Biochemist: The target is an alpha-amylase/branching enzyme C-terminal all beta domain-containing protein from Algoriphagus.

Target sequence: MGEYMELHSFNRSQNPAYTNKAFAFARWDESQKLIVVTNFDEFQSVKTTLKLSPELLKAWNLKAGEREIKEVMFGKKKTTLRVTDTGAEIDLDFGPWESAVFEVR

Starting minibinder: SKLLFKNPEEILVYAAEQFLKELKKNDFDEKAIKRLEKILKKAKKAVKDGDDEKKLKKIRRDFNSALIEAYDDN

Predicted structure:
Amino acid sequence: MGEYMELHSFNRSQNPAYTNKAFAFARWDESQKLIVVTNFDEFQSVKTTLKLSPELLKAWNLKAGEREIKEVMFGKKKTTLRVTDTGAEIDLDFGPWESAVFEVR
Amino acid sequence: SKLLFKNPEEILVYAAEQFLKELKKNDFDEKAIKRLEKILKKAKKAVKDGDDEKKLKKIRRDFNSALIEAYDDN
């Protein structure tokens, strides 16, 4: 049984670059932390950032700094997670209908 | 137990379910929500039945069209 937190509401309200057709959420347990993102846009790629909510940062106790995170289900996509004292964000570059499951360490 | 999904279609269905819950919370038009619910029901059945990628792609396109309608560009 794992934890769940949607990131859609936070990004819609706090992230001007976020698109209405993307949906993102976090899942985690004692051994694994995942960010799942899906682009429901049939026509457009999405190149943007995803902001992690303060609640998630507290739950995950992420260290400040920059790190590479890898997609673990669909392919070998990689991206950057940046953590600061005020928040965290992940770079997204998705084609139409693309999903990614990023593991965060 | 396991956090990972069995396949890509499971992720899409799960994400669509959560997305629909968020739209409902924000009082989106009932007609649009009902259309999305119908398409999601088809998606869940198609994934369970192991339908081919062409059928799943059509369901995804229908969901995208319904999502655009739900937002009404407003």

Structural biologist: All structures and effects on binding discussed here are computed predictions, not measurements.

Biochemist: The first mutant combines F5M and R60E. What do those binder residues touch?

Structural biologist: Phe5, in a loop, lies against the target's Phe25 and Met73; Arg60, in helix 3, rests on its Trp97. The pair is predicted to be very damaging. Met5 only grazes Met73, while Glu60 still reaches Trp97. Losing the aromatic ring or reversing the charge could be responsible.

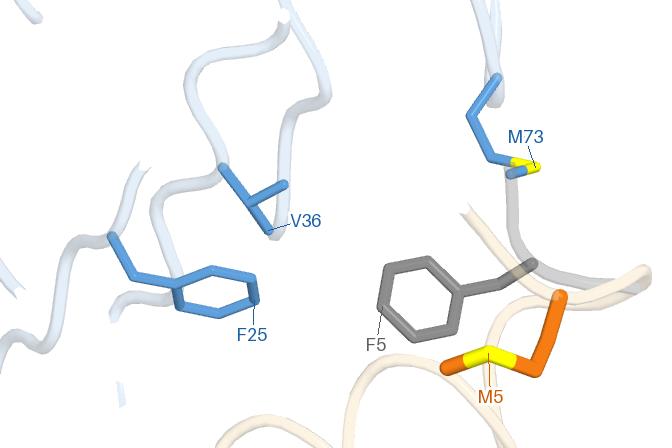
F5M beside target Phe25, Val36 and Met73, with the old side chain gray, the new one orange and target residues blue. Here and below, any dashes link polar atoms that lie close in one sampled model; the discussion ignores those that don't recur across predictions.

Biochemist: What about I68D, in helix 3?

Structural biologist: Ile68 hardly reaches the target's Lys21. This mutant ranks higher and becomes the parent sequence. Asp68 forms a salt bridge with Lys21, and binder Asn64 gains a hydrogen bond to it, suggesting that this lysine favors polar partners.

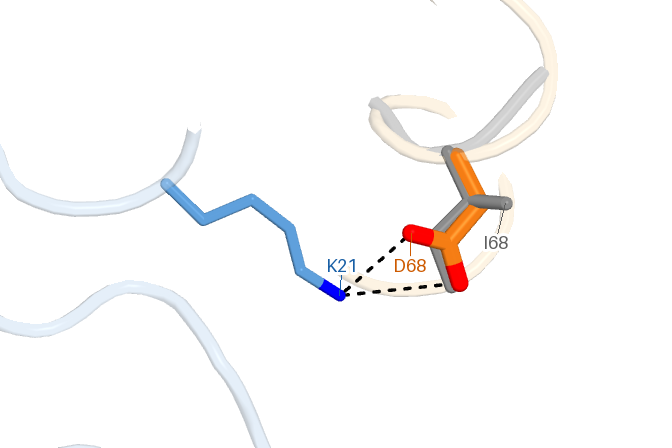
I68D with target Lys21.

Biochemist: And D68L, replacing the aspartate paired with that lysine?

Structural biologist: That is predicted to weaken binding greatly. Leucine touches Lys21 but cannot form the salt bridge, so charge seems to matter more here than hydrophobic contact.

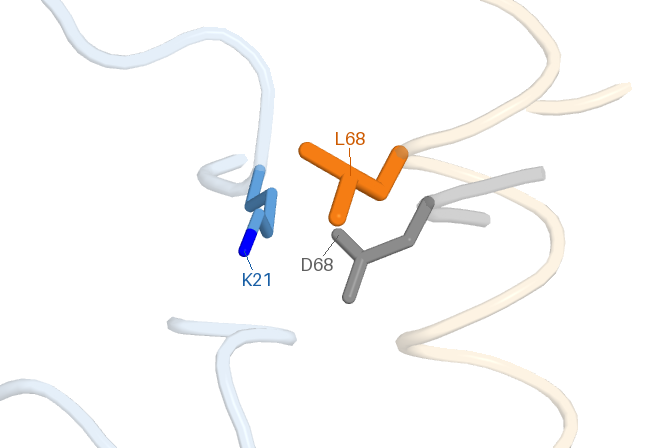
D68L with target Lys21.

Biochemist: What happens with K2L and F19Y together?

Structural biologist: Lys2, in the opening loop, has no stable partner; Phe19, in helix 1, contacts the target's His8, Lys21, Phe23 and Phe40. The predicted effect is positive, and both mutations are carried forward. Leu2 nestles against target Trp28, Asp29, Gln32 and Leu34, partly displacing binder Leu3, and its backbone hydrogen-bonds to Arg27. Tyr19 keeps most of the ring contacts and adds hydrogen bonds to target His8 and the Asn20 backbone. Either mutation could explain the gain.

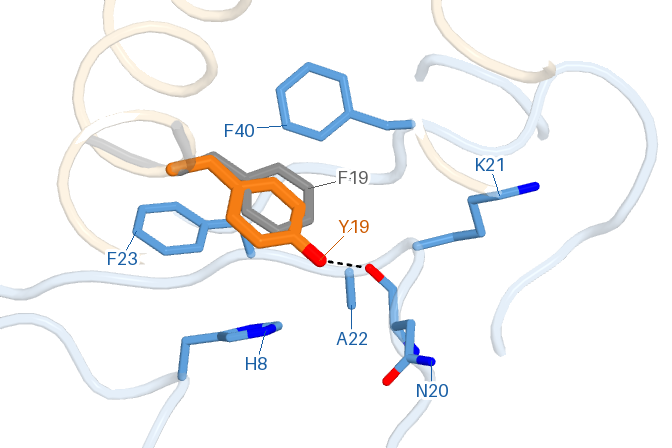
F19Y among target His8, Asn20, Lys21, Ala22, Phe23 and Phe40.

Biochemist: How does R60L fare?

Structural biologist: In this parent sequence, Arg60 both touches target Trp97 and forms a salt bridge with Glu42. The mutant ranks lower. Leucine keeps only the tryptophan contact. Binder Arg61 takes over the salt bridge, but Phe63 loses target Phe40 and Trp97, so arginine may help seat this part of helix 3.

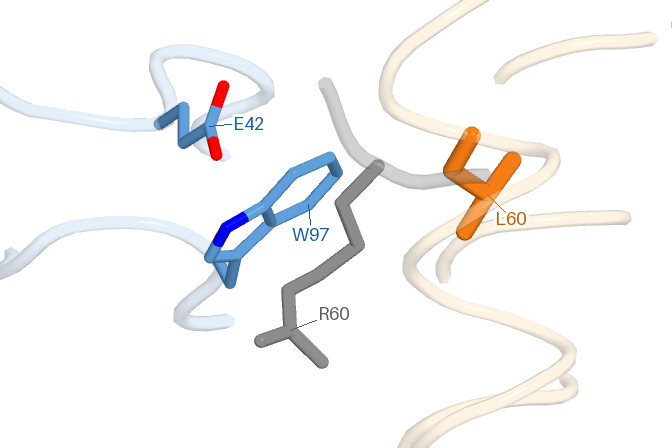
R60L with target Glu42 and Trp97.

Biochemist: Suppose I11A is combined with D68L.

Structural biologist: Ile11, in helix 1, covers the target's Phe74, Ser99 and Val101, and Asp68 pairs with its Lys21. The predicted effect is strongly negative. Ala11 reaches only Phe74, and Leu68 has no lasting contact. Since D68L alone causes a large drop, the alanine's share is unclear.

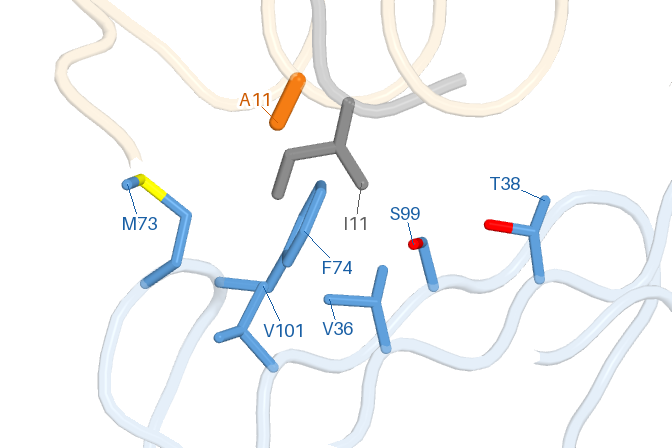
I11A near target Val36, Thr38, Met73, Phe74, Ser99 and Val101.

Biochemist: What of L12F with Y71M?

Structural biologist: Leu12, in helix 1, contacts target Thr38, Phe40, Trp97 and Ser99. Tyr71, in helix 3, hydrogen-bonds to the target's His8 and touches its Arg12 and Asn20. Together the mutations are predicted to be damaging. Phe12 retains only Phe40, and Met71 only Asn20. The rigid ring may fit poorly, and methionine lacks tyrosine's hydroxyl.

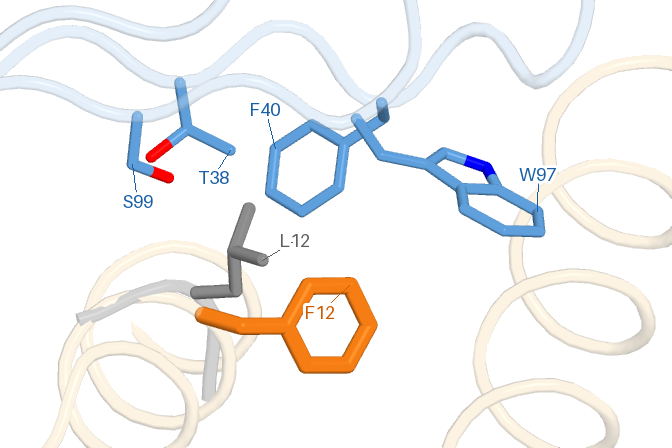
L12F with target Thr38, Phe40, Trp97 and Ser99.

Biochemist: And F5M alongside Y19W?

Structural biologist: Phe5 now rests on target Met73 and Phe74, while Tyr19 sits against Phe23 and Phe40 and hydrogen-bonds to His8 and Asn20. This mutant ranks far lower. Met5 again just brushes Met73. Trp19 touches more target residues and keeps the His8 bond, but loses the one to Asn20. Both mutants containing F5M fall sharply, which casts suspicion on it without isolating it.

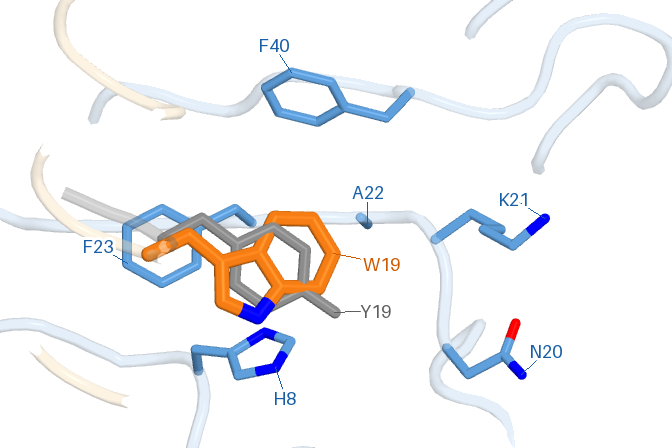
Y19W among target His8, Asn20, Lys21, Ala22, Phe23 and Phe40.

Biochemist: In the opening loop, what do L2D and L3F do?

Structural biologist: Leu2 contacts the target's stretch from Arg27 to Leu34; Leu3 touches only Leu34. The combination is predicted to weaken binding. Asp2 makes no sustained contact, while Phe3 spreads over target Gly2, Arg27, Trp28, Asp29 and Leu34, and binder Phe5 loses Met73 and Phe74. Aspartate probably suits a partly hydrophobic, partly acidic patch poorly, though the loop's rearrangement may also count.

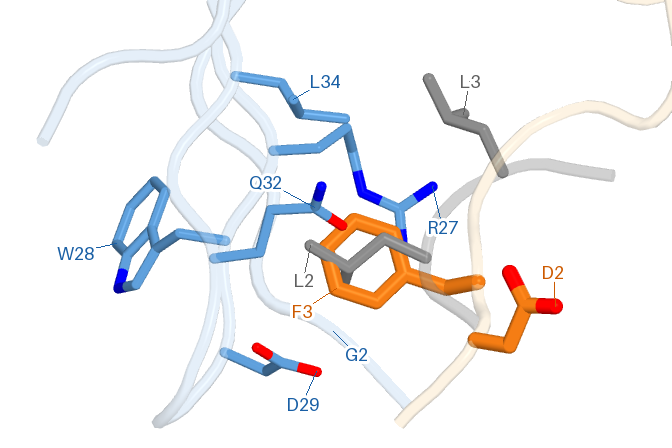
L2D and L3F, with the old binder overlaid on the new pose, near target Gly2, Arg27, Trp28, Asp29, Gln32 and Leu34.

Biochemist: Take A15V with N64H.

Structural biologist: Ala15, in helix 1, touches target Thr38 and Phe40. Asn64, in helix 3, hydrogen-bonds to target Lys21 and the Glu42 backbone and touches Phe43. The pair is predicted to be advantageous, and both join the parent sequence. Val15 additionally reaches target Phe23 and Phe25; His64 preserves both hydrogen bonds and extends to Asp41. Each plausibly fills space better, but their contributions cannot be separated.

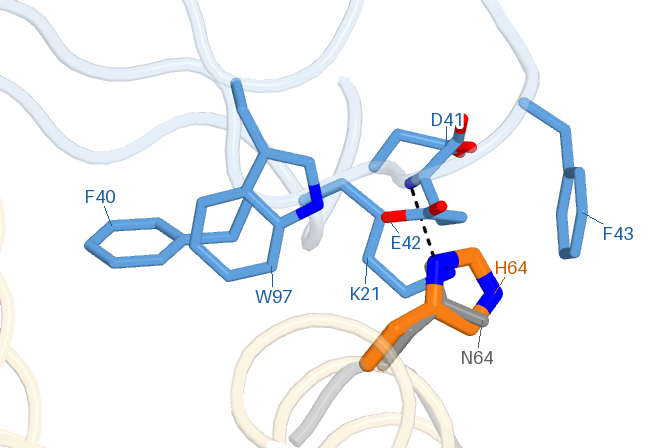
N64H with target Lys21, Phe40, Asp41, Glu42, Phe43 and Trp97.

Biochemist: How about E22Q and R60L?

Structural biologist: Glu22, in helix 1, touches target Phe23 and hydrogen-bonds to Ser9, but sits near the like-charged Glu6. Arg60 lies on target Trp97. The mutant ranks lower. Gln22 removes the charge repulsion but loses the Ser9 bond, and Leu60 stays on Trp97. R60L alone is unfavorable in an earlier parent, so glutamine may not be to blame.

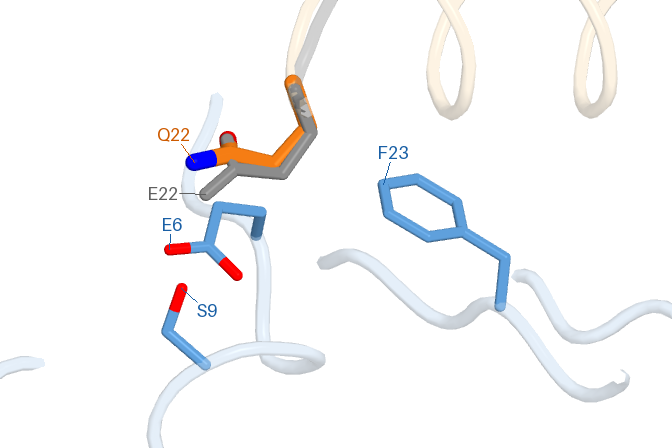
E22Q with target Glu6, Ser9 and Phe23.

Biochemist: And L12R with R60L?

Structural biologist: Both original side chains rest on the target's Trp97. Here the predicted effect is negative. The binder's new Arg12 hydrogen-bonds to that residue's backbone instead of packing against it. Leu60 keeps its contact, but binder Phe63 loses Trp97, as in the earlier R60L mutants. Poorer coverage of the tryptophan may be the cost.

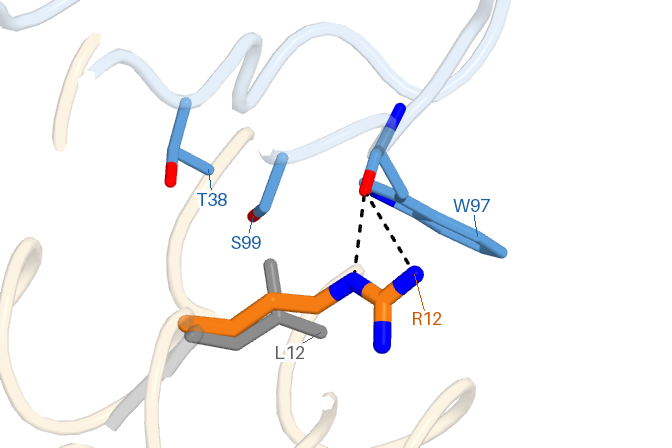
L12R with target Thr38, Trp97 and Ser99.

Biochemist: What does Q18K do?

Structural biologist: Gln18, in helix 1, lies across target Tyr4, Phe23 and Phe25. The mutation is predicted to be tolerated, ranking about level, and the parent sequence stays. Lysine touches the same rings, so a long side chain may suffice, charged or not.

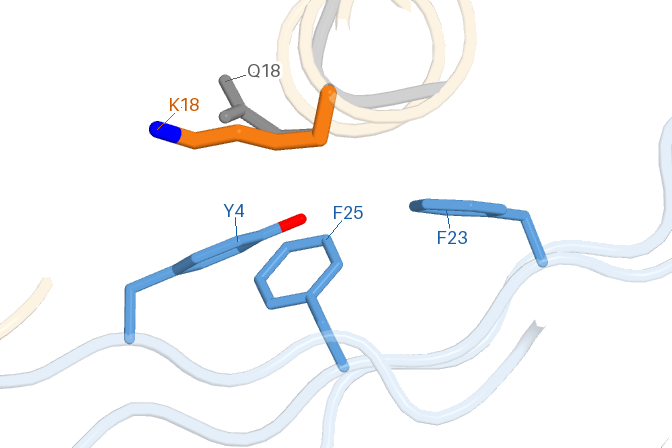
Q18K with target Tyr4, Phe23 and Phe25.

Biochemist: And P8E?

Structural biologist: Pro8, early in helix 1, leans on target Phe74. The predicted effect is neutral, and the mutation is not kept. Glutamate maintains that contact, suggesting that proline's ring is not essential.

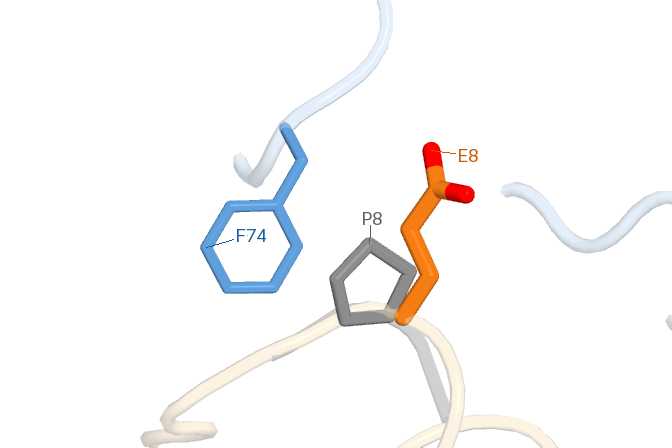
P8E with target Phe74.

Biochemist: What follows from N7S with H64D?

Structural biologist: Asn7, in the loop, skims target Phe74; His64 fits among target Lys21, Asp41, Glu42 and Phe43. This pair is predicted to weaken binding substantially. Ser7 has no consistent partner. Asp64 gains a salt bridge to Lys21, but loses Phe43 and brings negative charge close to Asp41. That repulsion may explain why aspartate could suit position 68 yet not 64, although N7S may contribute.

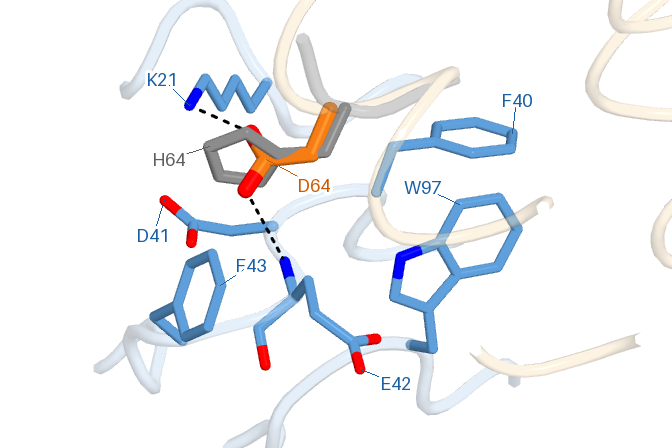
H64D with target Lys21, Phe40, Asp41, Glu42, Phe43 and Trp97.

Biochemist: What about N7S with L12R?

Structural biologist: Asn7 has its faint contact with target Phe74, and Leu12 rests on target Trp97. The mutant ranks lower. Ser7 makes no firm contact, binder Arg12 again bonds to the Trp97 backbone, and binder Phe5 loses Met73 and Phe74. Weaker hydrophobic packing is a plausible cause, but neither mutation appears alone.

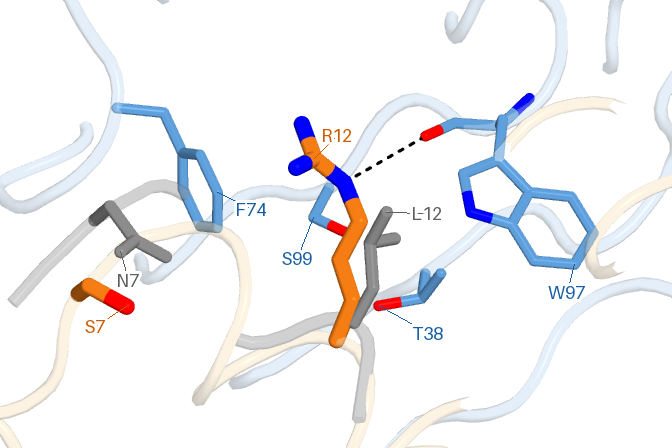
L12R and N7S with target Thr38, Phe74, Trp97 and Ser99.

Biochemist: Which design is best overall?

Structural biologist: The one carrying K2L, A15V, F19Y, N64H and I68D. It ranks far higher than the start, and its interface is predicted with confidence.

Final sequence: SLLLFKNPEEILVYVAEQYLKELKKNDFDEKAIKRLEKILKKAKKAVKDGDDEKKLKKIRRDFHSALDEAYDDN

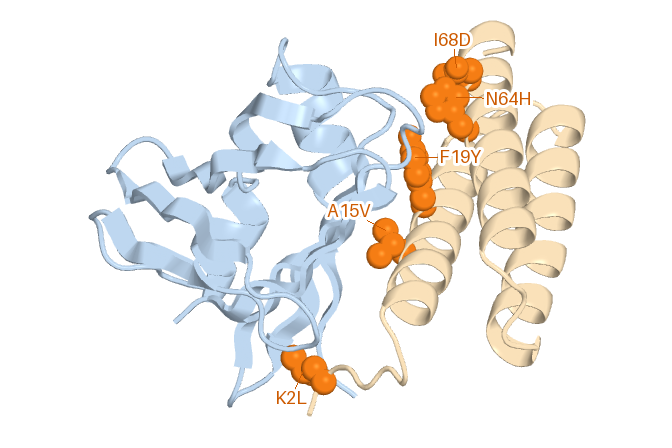
The final complex, with the target pale blue, the binder pale orange and side chains that differ from the start as orange spheres.

Biochemist: So what does this target want from a binder?

Structural biologist: The predictions favor hydrophobic coverage framed by well-placed polar groups. In the binder's loop, that means leucine at 2 near target Trp28 and Leu34, and phenylalanine at 5 on Met73 and Phe74. In helix 1, aliphatic side chains at 11, 12 and 15 cover target Val101, Trp97 and the Phe23, Phe25 and Phe40 cluster, while tyrosine at 19 bonds to His8 and Asn20. Positions 8 and 18 allow some variation.

In helix 3, they favor arginine at 60 and phenylalanine at 63 by target Trp97, histidine at 64, tyrosine at 71 and, most clearly, aspartate at 68 opposite Lys21. The firmest things to avoid are leucine at 60 and a hydrophobic residue at 68. Methionine at 5 or 71, aspartate at 2 or 64, tryptophan at 19, and arginine or phenylalanine at 12 also look unfavorable, though only on evidence from paired mutations.